# Nanobody variants against ATP phosphoribosyltransferase

The target was ATP phosphoribosyltransferase from Agaricomycetes, possibly a single domain of it: MSLARYKLVFFSPVSSTRGILEHLFTTFPAHVGKIGNYERCAFLTRGTGQFCATAGANPTIGTPGTLERVEEDRVEVLVLERIREVVATLKDVHPYEEVAYDVYKLEDY

The starting nanobody, numbered sequentially rather than by an antibody scheme, was: QVQLVESGGGLVQAGGSLRLSCAASGFDVRYYIMGWYRQAPGKQRELVAAINYDGSTNYGDSVKGRFTISRGNAKNTVYLQMNSLSVEDTAVYYCARLKLHYGSTNYVGGVEYWGQGTQVTVSS

Predicted complex (target, then binder):
Amino acid sequence: MSLARYKLVFFSPVSSTRGILEHLFTTFPAHVGKIGNYERCAFLTRGTGQFCATAGANPTIGTPGTLERVEEDRVEVLVLERIREVVATLKDVHPYEEVAYDVYKLEDY
Amino acid sequence: QVQLVESGGGLVQAGGSLRLSCAASGFDVRYYIMGWYRQAPGKQRELVAAINYDGSTNYGDSVKGRFTISRGNAKNTVYLQMNSLSVEDTAVYYCARLKLHYGSTNYVGGVEYWGQGTQVTVSS
Repeated sequence: MSLARYKLVFFSPVSSTRGILEHLFTTFPAHVGKIGNYERCAFLTRGTGQFCATAGANPTIGTPGTLERVEEDRVEVLVLERIREVVATLKDVHPYEEVAYDVYKLEDY
Repeated sequence: QVQLVESGGGLVQAGGSLRLSCAASGFDVRYYIMGWYRQAPGKQRELVAAINYDGSTNYGDSVKGRFTISRGNAKNTVYLQMNSLSVEDTAVYYCARLKLHYGSTNYVGGVEYWGQGTQVTVSS
């Protein structure tokens, strides 16, 4: 009997990354970032996100129709089971109304 | 269930001070963006102060230098210290948990939860 394994990738403004991860680790200590006897495991890559707001948006950094660039972290973390609850919690604690994230189901090799 | 309960409002003379408290339940205030809004009679509700998850703060121009927002993490409570009050500060004050617009660090996208409000009345 095997546990379902996922890679959760999400994007966070750099000032929020620590708080988001701390919340996920404390809420799901056996499921998020657990690799054998190591816990709170994650990988972070500092980078530049880009977006272009459309007519329905009210962006604060630029003009609708203009490509904007923001500094953020790309966070990768292993999730064992409970992925729907983890994603719901991510969306709840994330500072943005719209959250950029992806879930990859992992093969067992 | 998220709940925000304000207290500390009341009647105060101009030049005086009040400290508002917002007790939160159902979530941990240190991981969320929290703010105080106010609504004077006949006016729209306006943002007074906000505190981000990293502890940084923002204030409305009319209160900058007089009001201070803070968190008491041990009590899961957000405070608004209001000094040098004037009659123009008379309003119902609301605690709020809020979200930002995508790509912003300081512009509110929306309010997720409101408290019930607490009346502050400043007399001359």

Every structure and every change in binding described here came from prediction, and none from measurement.

## CDR3 and the target's loops

The first design swapped R to K at position 97 of the binder, and its predicted affinity stood below that of the running best, then the starting sequence. R97, in CDR3, had formed a salt bridge with target D92. The lysine variant could not be placed on the target with confidence. Since lysine kept the positive charge, arginine's longer reach or broader hydrogen-bonding group may have mattered.

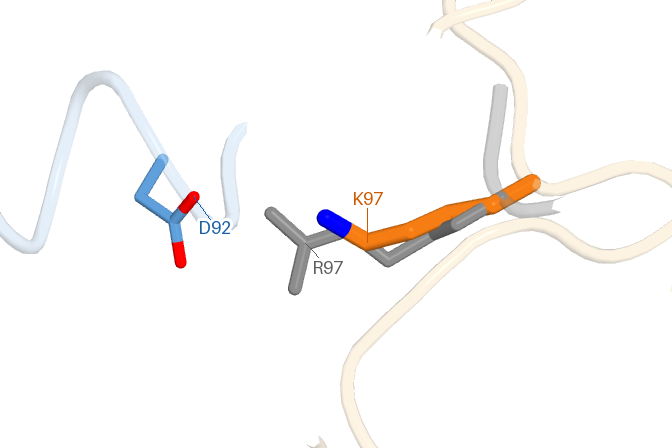
R to K at binder position 97 beside target D92, with the old side chain in gray, the new one in orange and target residues in blue. The close-ups each come from a single predicted structure, whose polar contacts are dashed; the text goes by what most predictions agree on, which may be fewer bonds.

When L to D at position 100 was applied, modelled binding weakened sharply. The backbone of binder L100 had hydrogen-bonded to the backbones of target P95 and E97, and the residue had rested against target Y96. No reliable arrangement emerged for the variant. Aspartate has the same backbone groups, so the likelier problem was the cost of stripping water from a charged side chain so close to the target.

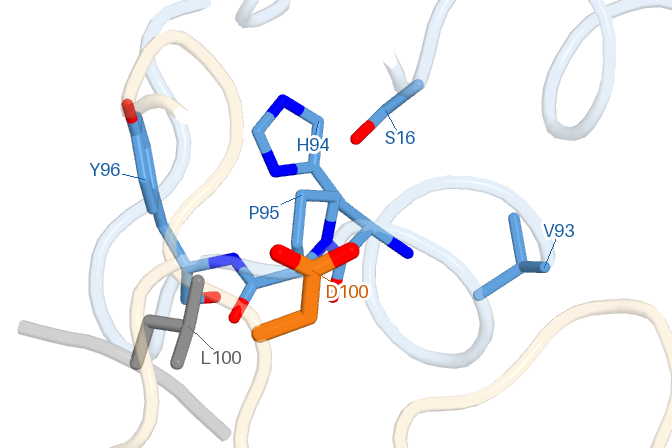
L to D at binder position 100, overlaid on the earlier design's pose, near target V93, H94, P95 and Y96.

The design with K to Q at position 99 had far lower predicted affinity than the running best. Binder K99 had hydrogen-bonded to the backbones of target K91, D92 and H94 while lying along P95, Y96 and E97. Here a target helix gives way to a loop, and such helix ends expose carbonyl oxygens that suit a positive amine. Shorter, neutral glutamine probably could not fill that role, although its placement was too uncertain to tell.

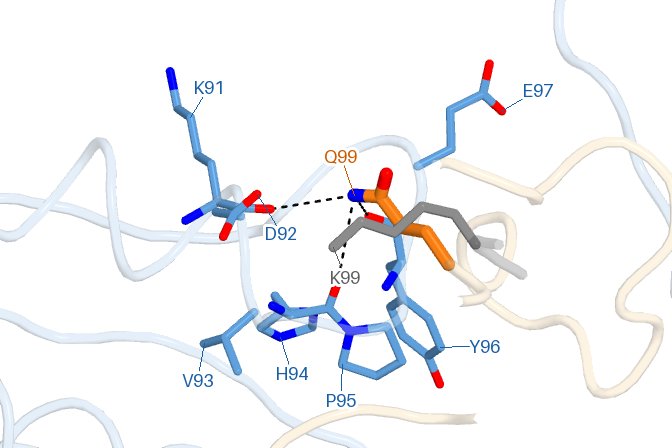
K to Q at binder position 99, with target residues K91 through E97.

In the computational screen, Y to E at position 107 was predicted to strengthen binding. The binder's tyrosine had only leaned on target T60, whereas glutamate kept that contact and added a hydrogen bond. A carboxylate is a good partner for a polar loop residue such as threonine, which may explain the gain. The design became the running best even though binder H101 lost touch with target N58 and binder G110 lost its backbone hydrogen bond to target E97.

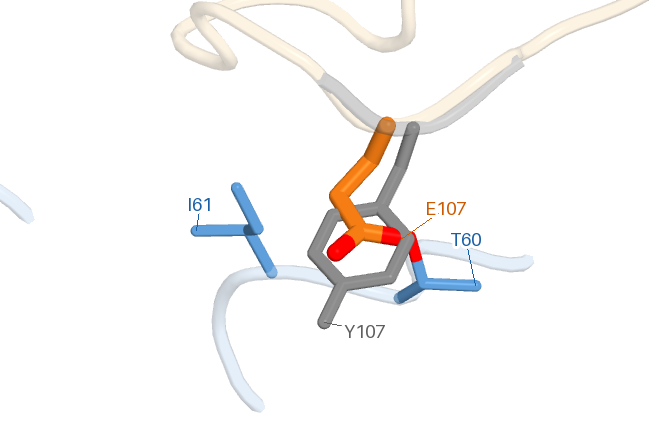
Y to E at binder position 107, with target T60 and I61.

## CDR2 and the middle of CDR3

When Y to R at position 53 was introduced, the modelled complex was about as tight as before. In the running best, this CDR2 tyrosine had hydrogen-bonded to target S16 and sat against S16 and G19, both helical residues. Arginine kept only the G19 contact, and binder Y31 came away from target E22. The lost contacts apparently counted for little, and the swap was not kept.

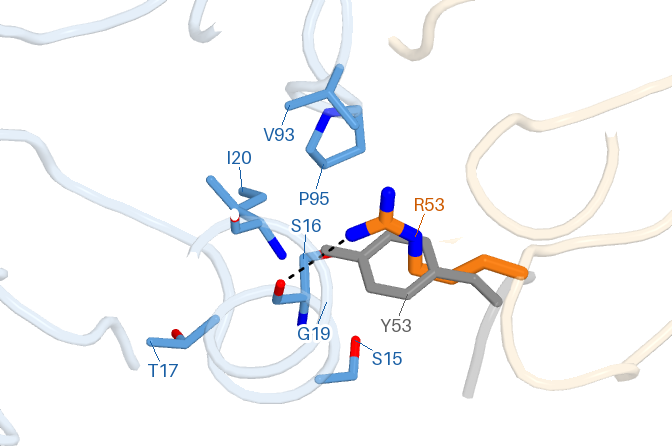
Y to R at binder position 53, near target S15, S16, G19 and P95.

Computed against the running best, H to A at position 101 together with G to W at position 103 was strongly negative for binding. Binder H101 had touched target P59 and T60 and hydrogen-bonded to E97, while the backbone of binder G103 had bonded to target Y96. The variant had no trustworthy binding geometry. Alanine removed a polar ring and tryptophan added bulk where there had been no side chain, so either could have been responsible.

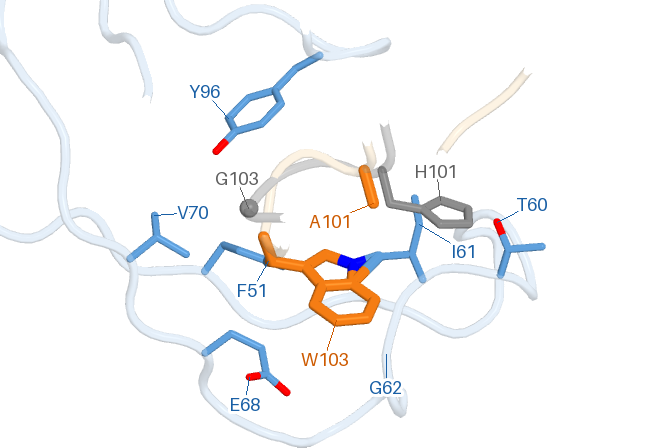
H to A at binder position 101 and G to W at position 103, near target F51, T60, V70 and Y96.

Predicted affinity after G to P at position 109 fell below that of the running best. The binder's glycine had only grazed target E97, and proline made no lasting contact. Farther away, binder I33 lost its contact with target P95, and binder K99 its contact with target Y96. Proline restricts the backbone far more than glycine, so it may have reshaped CDR3 and shifted how the binder sat.

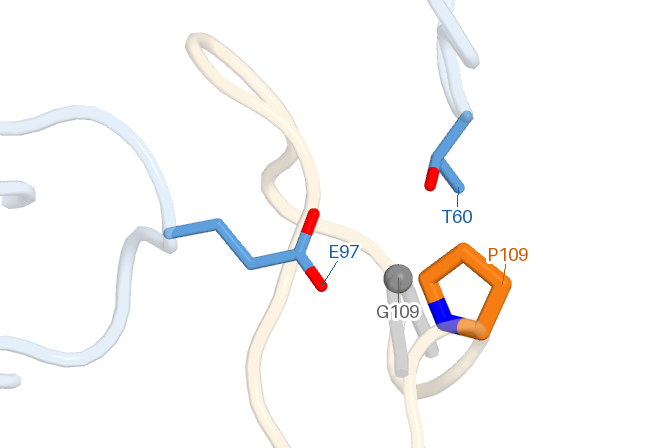
G to P at binder position 109, with target T60 and E97.

## The target's helical face and aromatic patch

With D to P at position 28 and H to K at position 101 applied together, binding was expected to strengthen. In CDR1, P28 settled against target H23, where aspartate had made no stable contact. Binder K101 merely brushed target Y96 and E97, giving up histidine's closer contacts. Meanwhile binder R30 gained a salt bridge with target E22, and binder Y53 shifted its packing from target S16 to R18. The new contacts lay along the helical face, but neither swap was made alone, so the credit stayed with the pair. Both joined E107 in the running best.

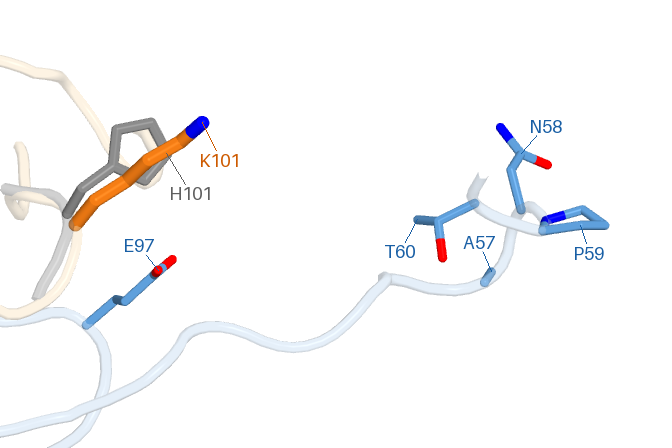
H to K at binder position 101, near target N58, P59, T60 and E97.

The design with Y to H at position 53 had a predicted affinity similar to that of the running best. The binder's tyrosine had by now been lying against target R18 and G19 and hydrogen-bonding to E22. Histidine instead touched and hydrogen-bonded to target S16, and binder K99 lost its contact with target P95. One set of helix contacts seemed to substitute for another, and tyrosine stayed.

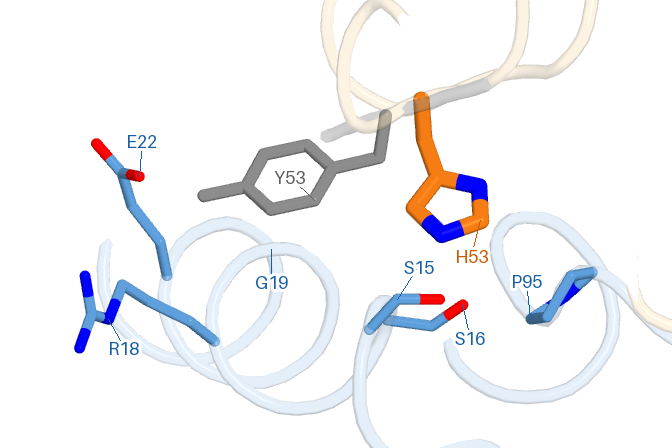
Y to H at binder position 53, near target S16, R18, G19 and E22.

Y to K at position 53 combined with Y to V at position 102 was predicted to weaken binding greatly. Binder K53 left the tyrosine's partners to reach target P95 and the backbone of V93, and the salt bridge from binder R30 to target E22 disappeared. Binder V102 still touched target F51 and Y96, as Y102 had. A small valine would cover those aromatic rings less fully, but its effect could not be separated from the lysine's.

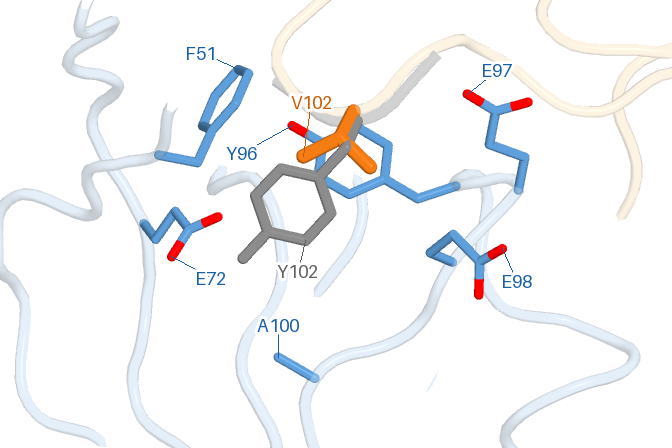
Y to V at binder position 102, near target F51, E72, Y96 and E98.

When P to Q at position 28 was introduced, the computed complex was weaker. Glutamine did not hold the contact that the binder's proline had made with target H23. Binder Y53 also moved from target R18 and G19 toward S16 and P95. This single swap supported a role for proline, perhaps through packing on the histidine ring or by stiffening CDR1.

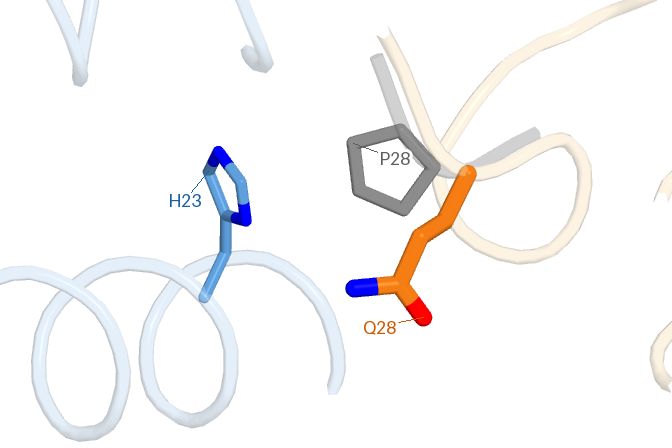
P to Q at binder position 28, with target H23.

The computed outcome of Y to S at position 53 with G to L at position 103 was heavily negative for binding. Binder S53 scarcely reached target S16, and binder R30 lost its bridge to target E22. Binder L103 touched target F51 but lacked glycine's backbone hydrogen bond to Y96. Neither that new contact nor one between binder D54 and target S15 made up the loss. Both designs that enlarged position 103 had fared badly, suggesting a preference for glycine, though each carried a second swap.

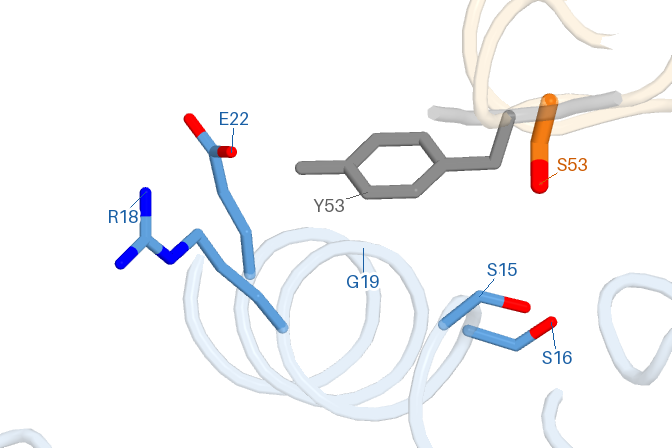
Y to S at binder position 53, near target S15, S16, R18, G19 and E22.

After D to Y at position 54 and Y to D at position 102, predicted affinity stood far below that of the running best. Binder D54 had made only glancing contact with target S15, whereas binder Y102 had rested on target F51 and Y96. Putting a carboxylate against those rings, near the target's acidic E72 and E98, was a plausible cause. With no dependable model of the complex, however, the added bulk at position 54 could not be ruled out.

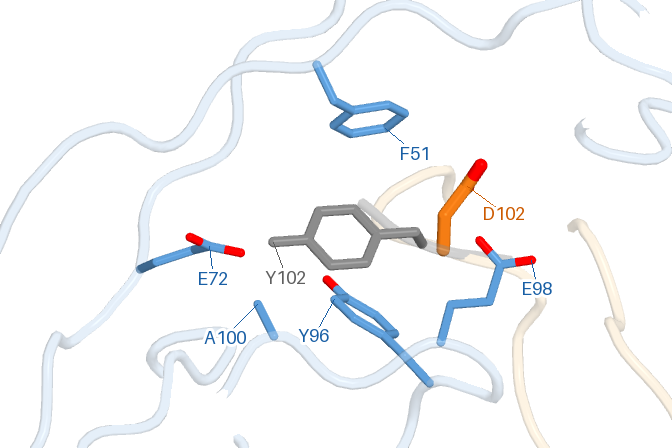
Y to D at binder position 102, near target F51, E72, Y96 and E98.

When Y to R at position 53 and D to G at position 54 were applied, modelled binding weakened. Binder R53 traded the tyrosine's contacts for a hydrogen bond to the backbone of target V93, and G54 had no persistent partner. Binder K101 gained a bond to the backbone of target P59, but binder R30 again lost target E22. Arginine alone had been neutral in an earlier background, so the loss may have come from the glycine, the combination or the changed surroundings.

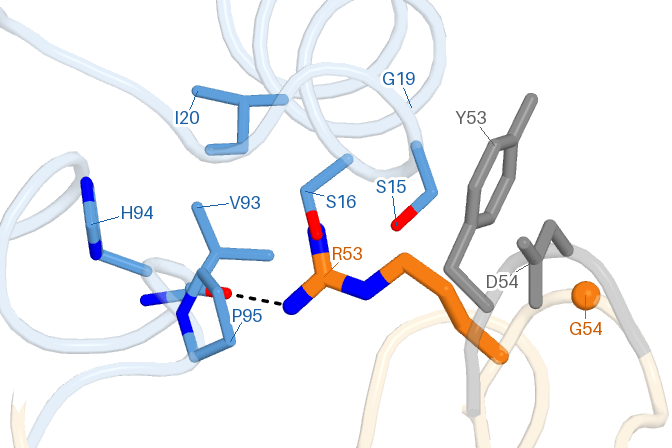
Y to R at binder position 53 and D to G at position 54, near target S15, S16, G19 and V93.

## CDR1 beside target D92, V93 and P95

The design with Y to T at position 32 had much lower predicted affinity than the running best. Binder Y32 had hydrogen-bonded to target H23 and D92 and lain against D92 and V93, linking two helical stretches. Threonine kept none of this, presumably because its hydroxyl sat too close to the backbone to span the gap. Binder Y53 also shifted toward target S15, S16 and P95, while binder K99 came off P95.

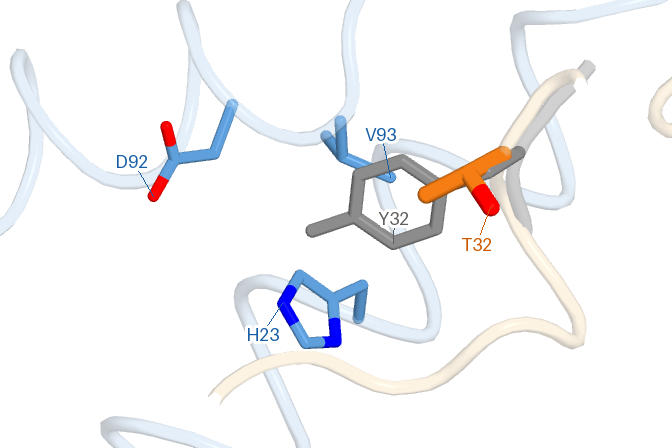
Y to T at binder position 32, with target H23, D92 and V93.

In the screen, I to M at position 33 was predicted to weaken binding. The binder's isoleucine had sat against target P95, and methionine found no consistent contact. Binder L100 picked up packing on P95 but lost its backbone hydrogen bond with target E97. Both side chains are hydrophobic, so isoleucine's compact, branched shape probably made the difference.

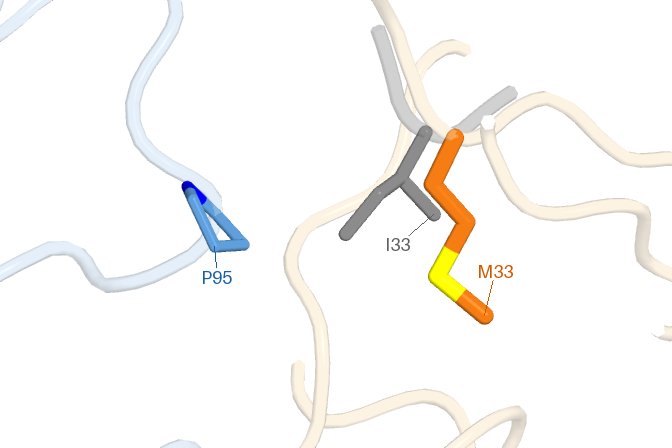
I to M at binder position 33, with target P95.

## Around target S16 and Y96

When Y to D at position 53 was introduced, the predicted complex was tighter. The binder's aspartate gave up target R18, G19 and E22 for a hydrogen bond to S16. Binder D54 settled against target S15, while binder K99 lost its packing on target P95. A short, negative side chain may suit serines near the start of a helix. Histidine had also bonded to S16 without a gain, so that bond alone did not explain the result. D53 was carried into the running best.

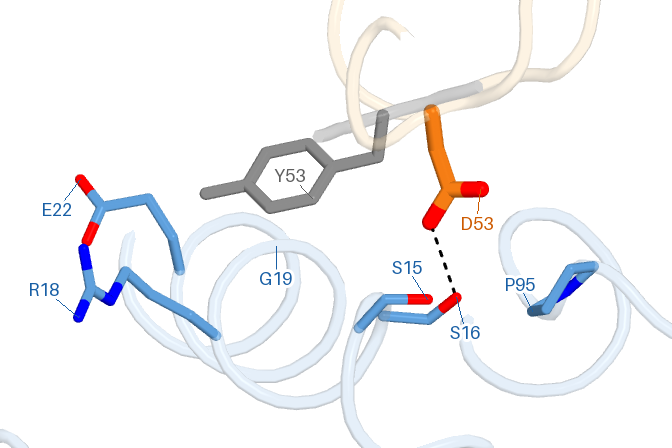
Y to D at binder position 53, near target S15, S16, R18, G19 and E22.

Computed against the running best, L to M at position 100 was flat for binding. Methionine preserved the backbone hydrogen bonds with target P95 and E97, and binder Y102 gained a contact with target E98 to no evident benefit. Set beside the large loss with aspartate, this suggested that the position worked through its backbone and tolerated another nonpolar side chain. Leucine was retained.

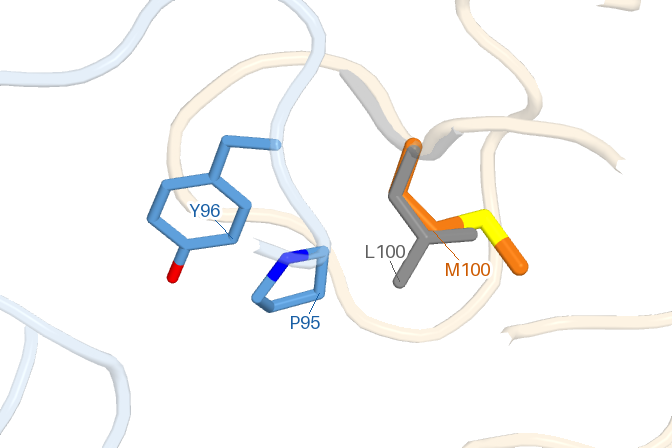
L to M at binder position 100, with target P95 and Y96.

## The whole interface

The best design overall carried D to P at position 28, Y to D at position 53, H to K at position 101 and Y to E at position 107. It was predicted to bind far better than the start, and its interface was modelled with confidence.

Its sequence was: QVQLVESGGGLVQAGGSLRLSCAASGFPVRYYIMGWYRQAPGKQRELVAAINDDGSTNYGDSVKGRFTISRGNAKNTVYLQMNSLSVEDTAVYYCARLKLKYGSTNEVGGVEYWGQGTQVTVSS

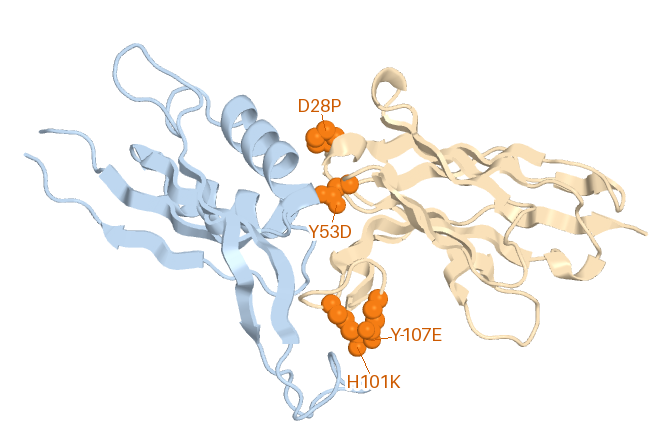
The whole final complex, with the target in pale blue, the binder in pale orange and the side chains that differ from the start as orange spheres.

The predictions favored a binder anchored on the target stretch from K91 to E97. In CDR3, that meant arginine at 97 for target D92, lysine at 99 for the backbone at the helix end, and leucine or methionine at 100, pairing backbone to backbone with target P95 and E97. In CDR1, it meant tyrosine at 32 against target D92 and V93, and isoleucine at 33 against target P95. Tyrosine at 102 and glycine at 103 also appeared preferred near target F51 and Y96, though only paired swaps tested them.

Around that core, the predictions favored proline at binder position 28 against target H23, aspartate at 53 beside target S16, and glutamate at 107, although its bond to target T60 was not among the final model's contacts. Lysine at 101 was never assessed alone. They argued against shortening the anchoring side chains, placing a negative charge at 100 or a proline at 109, and, less certainly, shrinking 102 or enlarging 103. Even conservative swaps at 33 and 97 lowered predicted affinity, so the core appeared to need a matching shape as well as matching chemistry.